The target was a bacterial methylated-DNA--protein-cysteine methyltransferase.

Target sequence: MNNKYMGYYKSPIGILEIVCDKESVLSCNFVDKEGEIGQVNLILESAITQLDEYFKGERKEFDLKVALHGTEFQKNVWNGLLNIPYGTTASYKDIAISINNEKAVRAVGNANNKNKISIIVPCHRVIGKNGALTGYAGGLDKKQWLLDHENRINLNAGDVFPVSKS

Starting minibinder sequence: MVSEEEVLRYAERQIRARGLKHTLFGLRLYYAIMQRQGRASPAFARELARLERLYRRDRRAALRALRRYLRRLERKYGVPSEEVEE

Co-folded model of the target and the binder:
């Protein structure tokens, strides 16, 4: 069994369960209800605080160490996801190209769907050709909400200027 | 939309956090996004190709070349260094 620090964050789109070890976030997933509260550490507290800031529109990048466990290919994909800027999207092909394996588009999609650290590792920012939403562990409604959330925050502070700004 | 300023800020943070390999993944991703947006920079493409060749042969030379490239971008765009502390 995992030696773990575990807690929950009630987001606007569902309850997130966060599990950490002494140094890193191990998982962050949507769950139907809160379960047993585990031990708490500074990493867990920081993750919950940063998620709260993200959902309030106050944080665009996470300052958290993540532990990625999987095949070398899966880890390359998940690390590639971390490069997608807040409020933007990448196609599955963009990710395949970025990890120097441009023919592996379907496998990138499979790895993206196996991401265990939702939001912090931004699998919601990968979309299909022509903007089509495909696969998301918490459901496509949550994926769309997260994309809309980030887009709204990016656009509000004068990024859209109906008057004569650039 | 991905700008050269965003590339600079993100690349600097990535070098500190995750090292040269994953920074090169990120630069390649940004180039792919810029190409899709019709905003690709030939200068960026040349620099990325040079960095990848160096990385295969001499990782320290690649890191030095990357930091030099980022300094050129910082000069060009006047990016504040508040998030770059060492």
């Amino acid at each position: 069994m995992n030696n773990k620090y575990m807690g929950y964050y009630k987001s606007p789109i569902g309850i997130l369960e966060i599990v950490c070890d002494k140094e890193s976030v191990l998982s962050c997933n949507f769950v139907d209800k809160e379960g047993e509260i585990g031990q708490v550490n500074l990493i867990l507290e920081s993750a919950i605080t940063q998620l709260d800031e993200y959902f309030k529109g106050e944080r665009k990048e996470f300052d958290l160490k993540v532990a990625l466990h999987g095949t070398e290919f899966q880890k390359n994909v998940w690390n590639g996801l971390l490069n997608i800027p807040y409020g933007t999207t990448a196609s599955y092909k963009d990710i395949a190209i970025s990890i120097n394996n441009e023919k592996a588009v379907r496998a990138v999609g499979n790895a993206n769907n196996k991401n265990k650290i939702s939001i912090i590792v931004p699998c919601h920012r990968v979309i299909g050709k022509n903007g089509a939403l495909t696969g998301y562990a918490g459901g496509l409604d949550k994926k769309q909400w997260l994309l809309d959330h980030e887009n709204r925050i990016n656009l509000n502070a004068g990024d859209v200027f109906p008057v004569s700004k650039s | 939309m991905v700008s050269e300023e965003e590339v600079l800020r993100y690349a600097e943070r990535q070098i500190r956090a995750r090292g040269l390999k994953h920074t090169l993944f990120g630069l390649r991703l940004y180039y792919a996004i810029m190409q899709r947006q019709g905003r690709a920079s030939p200068a960026f493409a040349r620099e990325l190709a040079r960095l990848e060749r160096l990385y295969r042969r001499d990782r320290r030379a690649a890191l030095r070349a990357l930091r030099r490239y980022l300094r050129r971008l910082e000069r060009k765009y006047g990016v504040p260094s508040e998030e770059v502390e060492e």

All structures and outcomes described here were computed, and none was measured by experiment.

## Variant 1: L29Q

When L29Q was introduced into the starting design, the first incumbent, predicted binding was greatly weakened. L29, on the binder's second helix, had nestled against target residues N83, I84, D94, I95 and S98. With glutamine there, the binder could not be placed reliably. A polar amide was probably a poor substitute for leucine beside the target's nonpolar isoleucines, and L29 was retained.

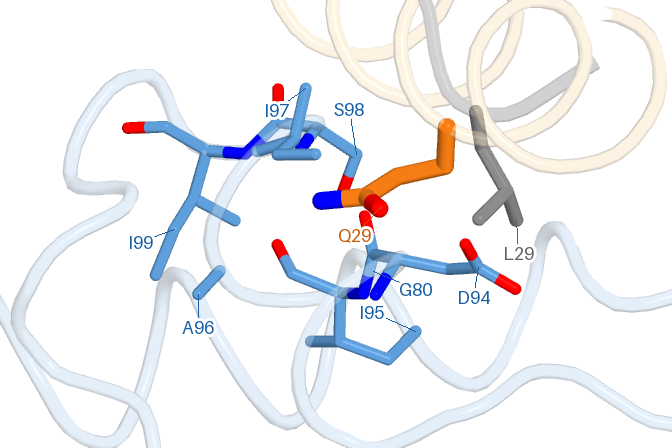
L29Q laid onto the earlier pose, with the old side chain gray, the new one orange and target residues, including D94, I95 and S98, blue. Only one of the repeated predictions is pictured each time, with dashes for its possible hydrogen bonds; the text follows the consensus of the predictions, so the two can differ.

## Variant 2: R13K

Taken alone, the R13K variant was predicted to bind about as tightly as the incumbent. Arginine at this first-helix position formed a salt bridge with target E61, and lysine did the same. A positive charge on a long side chain seemed sufficient here. With nothing gained, R13 stayed.

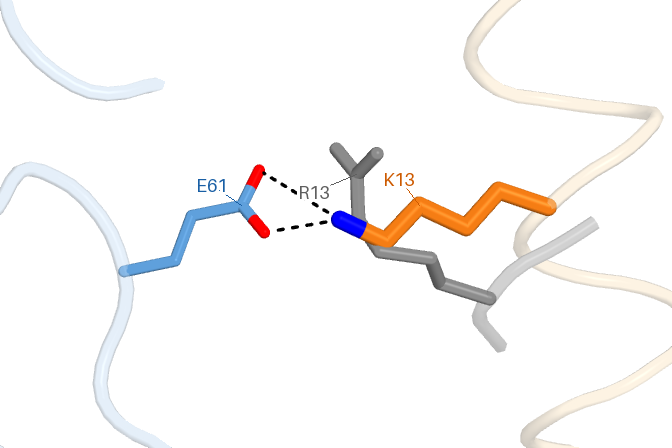
R13K beside target E61.

## Variant 3: G26L and L29H

With G26L and L29H together, binding was expected to decrease relative to the incumbent. On the second helix, G26 had only grazed target N83, while L29 had rested on the target patch around I84 and I95. No dependable binding arrangement emerged. Leucine might have crowded the space left by glycine, or histidine might have been too polar and rigid for the patch, but the effects could not be separated. Neither change was kept.

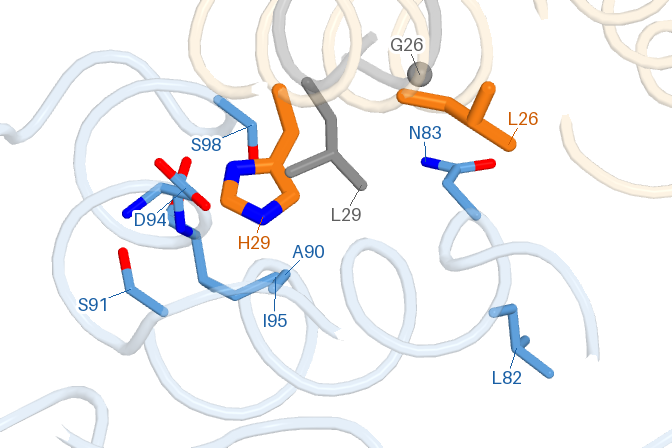
G26L and L29H laid onto the earlier pose, near target N83, D94, I95 and S98.

## Variant 4: L29N and Y30R

The variant carrying L29N and Y30R showed sharply reduced binding in the prediction. Next to L29 on the second helix, Y30 had hydrogen-bonded to the backbone of target N83 and leaned on target P85. Replacing a leucine and an aromatic ring with strongly polar side chains plausibly removed much of the nonpolar contact, although the resulting pose was too uncertain to read. Both changes were discarded.

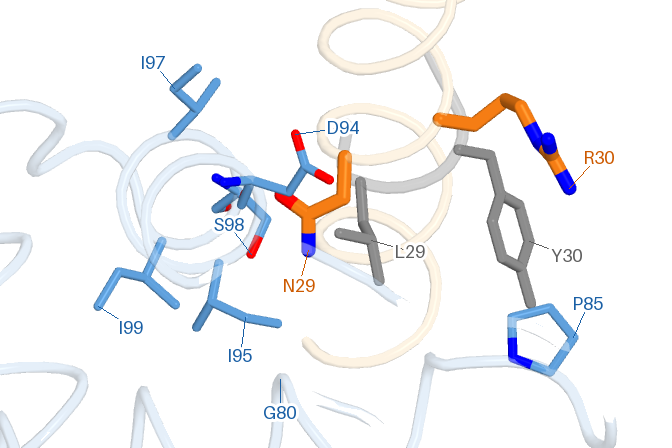
L29N and Y30R laid onto the earlier pose, near target P85, D94, I95 and S98.

## Variant 5: L29N

Once L29N was introduced by itself, the design became a far weaker binder in the model, again without a trustworthy pose. The change was therefore damaging even with the binder's Y30 intact. Asparagine is close to leucine in size, which suggested that the target patch around I84 and I95 needed nonpolar character as well as bulk. The starting design remained the incumbent.

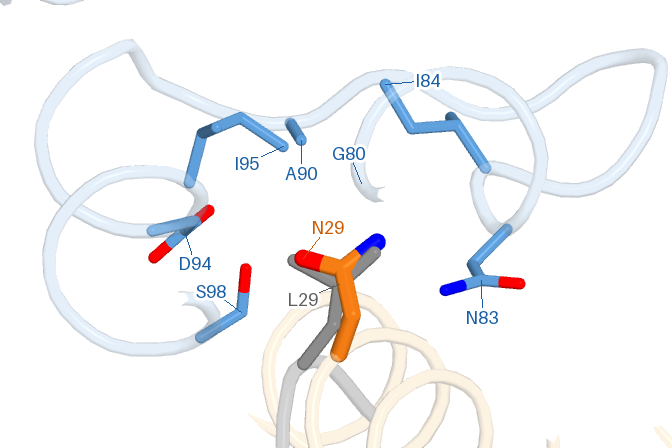
L29N among target N83, I84, D94, I95 and S98.

## Variant 6: R28Y

All told, the R28Y variant was predicted to bind more weakly. R28, on the second helix, had lain against target S98 and donated a hydrogen bond to its backbone. The tyrosine variant could not be positioned with confidence. Its stiff ring may have been unable to follow the path of the flexible arginine, and R28 was kept.

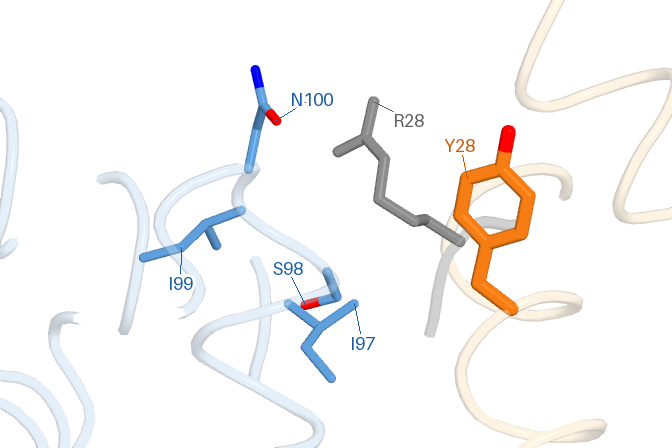
R28Y beside target I97, S98, I99 and N100.

## Variant 7: Y10H

When Y10H was introduced into the incumbent, predicted binding improved. Y10, on the first helix, had rested against target N83 and hydrogen-bonded to the backbone of target L82 and N83. The smaller histidine kept the packing but lacked those bonds in this model, while binder K21 gained a hydrogen bond to target N76. The local contacts did not explain the improvement, though a subtle adjustment across the interface might have. This variant became the incumbent.

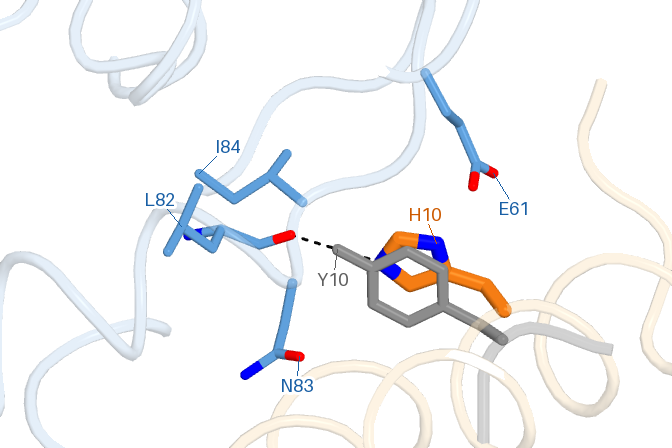
Y10H with target E61, L82, N83 and I84.

## Variant 8: I33L

On its own, the I33L variant looked likely, by computation, to bind about as tightly as the incumbent. Isoleucine at this second-helix position only brushed target T89 and D94, and so did leucine. Moving the branch point of a loosely engaged side chain apparently mattered little, and the change was not carried forward.

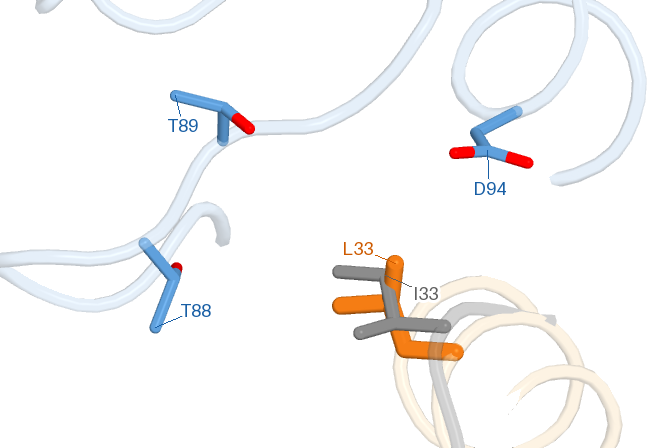
I33L near target T88, T89 and D94.

## Variant 9: F25S

With F25S, binding was expected to increase relative to the incumbent. F25, on the second helix, had lain across target N76, S98 and I99. Serine gave up that packing and made a hydrogen bond to the backbone of target S98. A small hydroxyl may have suited this partly polar surface better than a bulky ring, since covering polar groups without bonding to them carries a cost. F25S joined Y10H in the incumbent.

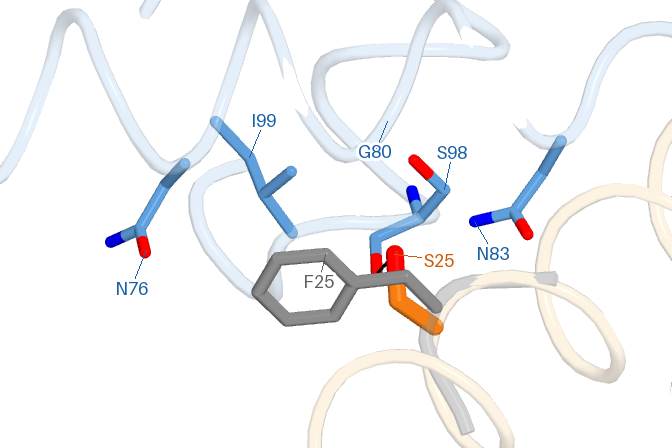
F25S with target N76, N83, S98 and I99.

## Variant 10: H10W and S25F

The variant combining H10W and S25F showed reduced binding in the prediction. In the current incumbent's model, H10 both touched target N83 and hydrogen-bonded to the backbone of target L82 and N83, whereas tryptophan kept only the packing. The restored F25 again covered target N76, S98 and I99, at the expense of serine's hydrogen bond. Undoing F25S probably contributed to the decline, but tryptophan's share was not isolated. H10 and S25 stayed.

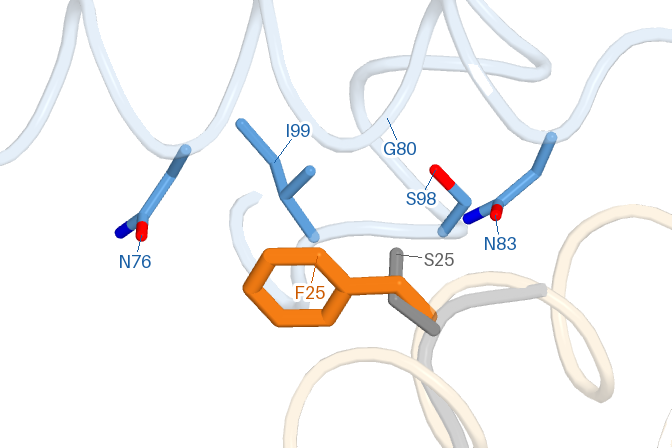
S25F with target N76, N83, S98 and I99.

## Variant 11: I33L with S25 present

Once I33L was introduced into the newer incumbent, the design was predicted to be neither a tighter nor a weaker binder. Here I33 lay against target F161, while leucine made only glancing contact with target P85, T89 and D94. The contact with F161 therefore seemed to be worth little, and the incumbent was unchanged.

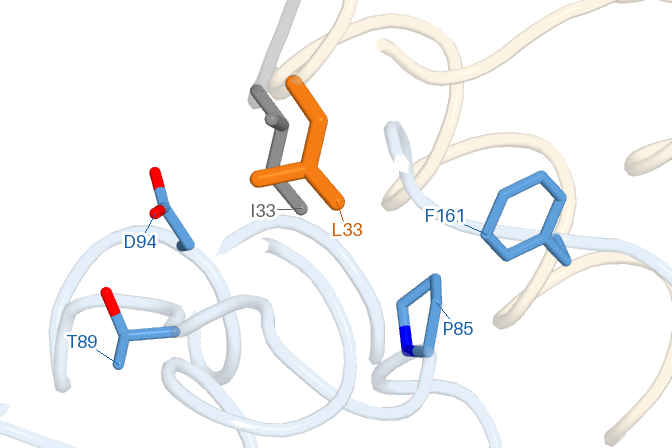
I33L near target P85, T89, D94 and F161.

## Variant 12: L29V

Overall, the L29V variant was computed to bind far more weakly. Where leucine had fitted closely, valine merely skimmed target N83, I84, A90, I95 and S98. The binder shifted, and its K21 lost a salt bridge to target E72. Binder R28 picked up target I97 but lost its contact with target N100 and its hydrogen bond to the S98 backbone.

Valine is nonpolar but shorter, and it branches nearer the backbone. Read alongside the polar replacements, this suggested that the site required leucine's reach and shape as well as its hydrophobicity. L29 was retained.

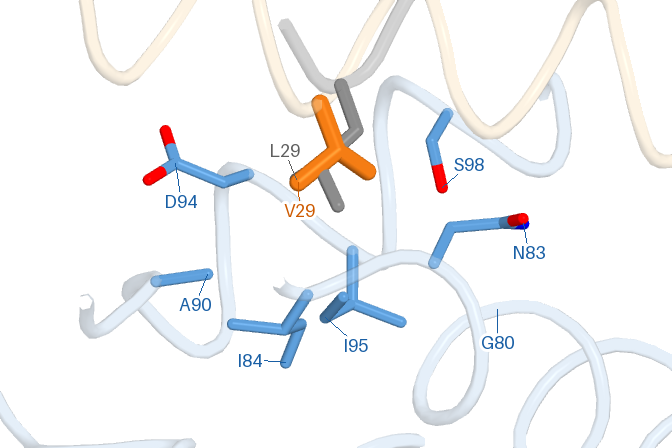
L29V among target N83, I84, A90, I95 and S98.

## Variant 13: A17R and I33Y

When A17R and I33Y were introduced together, predicted binding improved. On the first helix, A17 had made no lasting contact, whereas arginine reached a target loop, forming a salt bridge with E61 and lying against D63. On the second helix, position 33 left target F161, and the tyrosine settled against target T88 and T89. A positive charge plausibly suited the acidic loop, while the ring offered the threonines a broad face.

The binder also moved. Its V2 met target T88, its E6 paired with target K60, and its H10 hydrogen-bonded to target E61. In exchange, binder K21 lost its links to target E72 and N76, and binder S25 lost its bond to target S98. This comparison could not divide the credit between the changes, and both entered the incumbent.

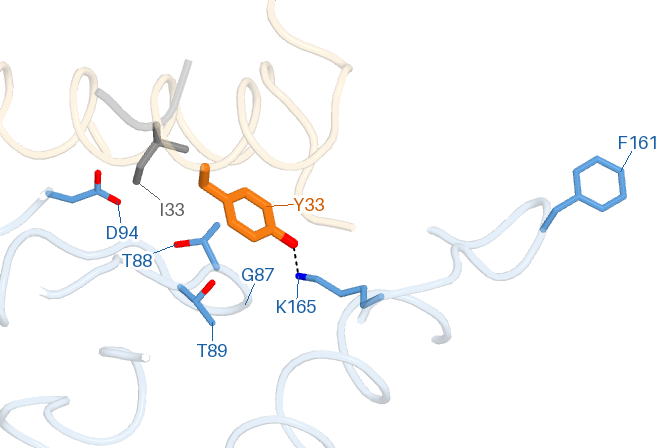
I33Y with target T88, T89, D94 and F161.

## Variant 14: Q14T

Taken alone, the Q14T variant was predicted to bind less tightly than the incumbent. Q14, on the first helix, had lightly brushed target L82 and N83, and threonine brushed only N83. So small a difference hardly accounted for the result. Threonine's lower preference for helices was one possible cause. Q14 was kept.

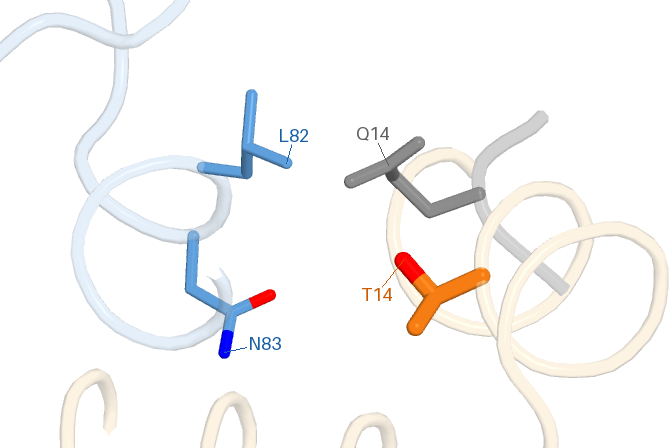
Q14T beside target L82 and N83.

## Variant 15: Y33I

With Y33I, binding was expected to decrease relative to the incumbent. Isoleucine met target D94 in place of T88 and T89, and the binder shifted. Its S25 and R28 gained hydrogen bonds to the backbone of target S98, and its H22 traded its hydrogen bond to target N83 for one involving backbone. However, binder E6 lost its salt bridge to target K60, and binder H10 no longer rested on target E61.

Because R17 remained, this reversal showed that tyrosine mattered in its own right, perhaps by favoring the pose that held the first helix against the target's charged loop. Y33 stayed.

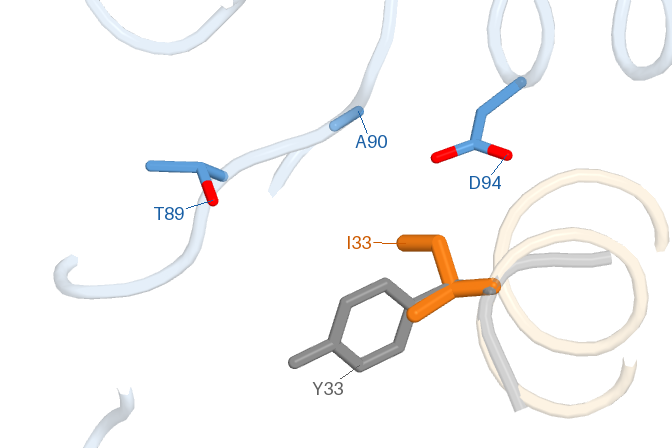
Y33I near target T89, A90 and D94, with the old binder laid onto the new pose.

## Variant 16: A32L

The A32L variant showed reduced binding in the prediction. On the second helix, A32 had scarcely reached target D94, while leucine pressed against target D94 and I97. The binder moved, gaining hydrogen bonds from its K21, H22 and S25 to target N76, N83 and S98, respectively. It lost the salt bridges from its E6 and R17 to target K60 and E61, along with H10's packing against E61. The extra bulk seemed to buy local contact at the expense of the charged loop, and the change was rejected.

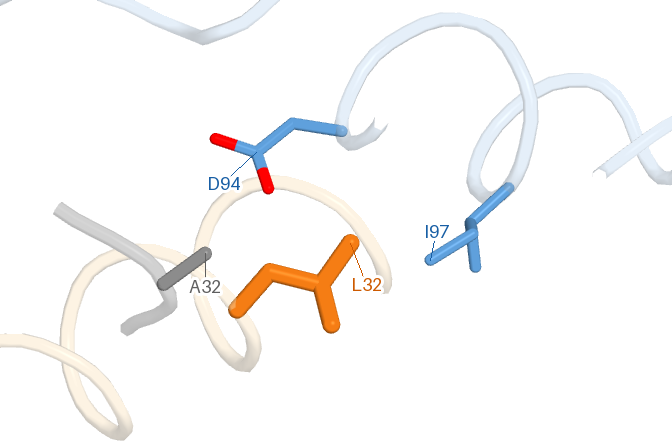
A32L beside target D94 and I97.

## The final design

The overall best was variant 13, carrying Y10H, A17R, F25S and I33Y. It was predicted to bind far better than the starting design, and its interface was modelled with confidence.

Final sequence: MVSEEEVLRHAERQIRRRGLKHTLSGLRLYYAYMQRQGRASPAFARELARLERLYRRDRRAALRALRRYLRRLERKYGVPSEEVEE

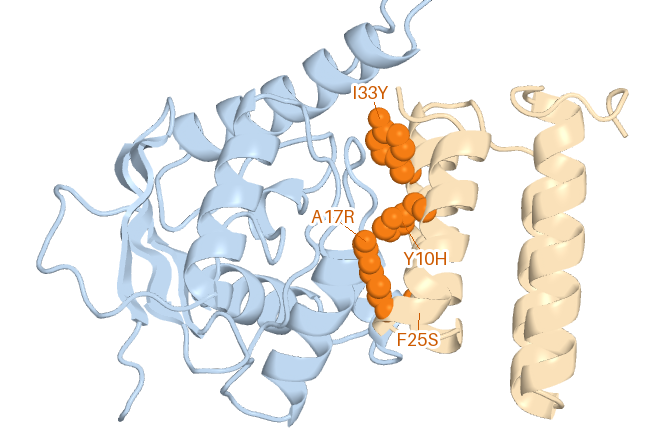
The final complex, with the target pale blue, the binder pale orange and the side chains that differ from the start as orange spheres.

## What the predictions favored

Most clearly, the predictions favored leucine at binder position 29, seated against target N83, I84, D94 and I95. Along the same helix, they preferred a small serine to phenylalanine at 25, tyrosine to isoleucine at 33 beside target T88 and T89, and alanine to leucine at 32. Binder R18 and H22 hydrogen-bonded to target N83, and binder R36 linked target D94 and the T89 backbone, although these positions were never varied.

On the first helix, the favored design matched the target's charged loop. Binder E6 faced target K60, while binder H10, R13 and R17 gathered around target E61. Histidine did better than tyrosine at 10, and lysine served as well as arginine at 13 in the starting design. R17 was never tested alone.

The changes to avoid were above all polar or shorter side chains at binder position 29, followed by tyrosine at 28 and threonine at 14. The predictions also disfavored changes that loosened the hold on target K60 and E61, even when new hydrogen bonds appeared elsewhere.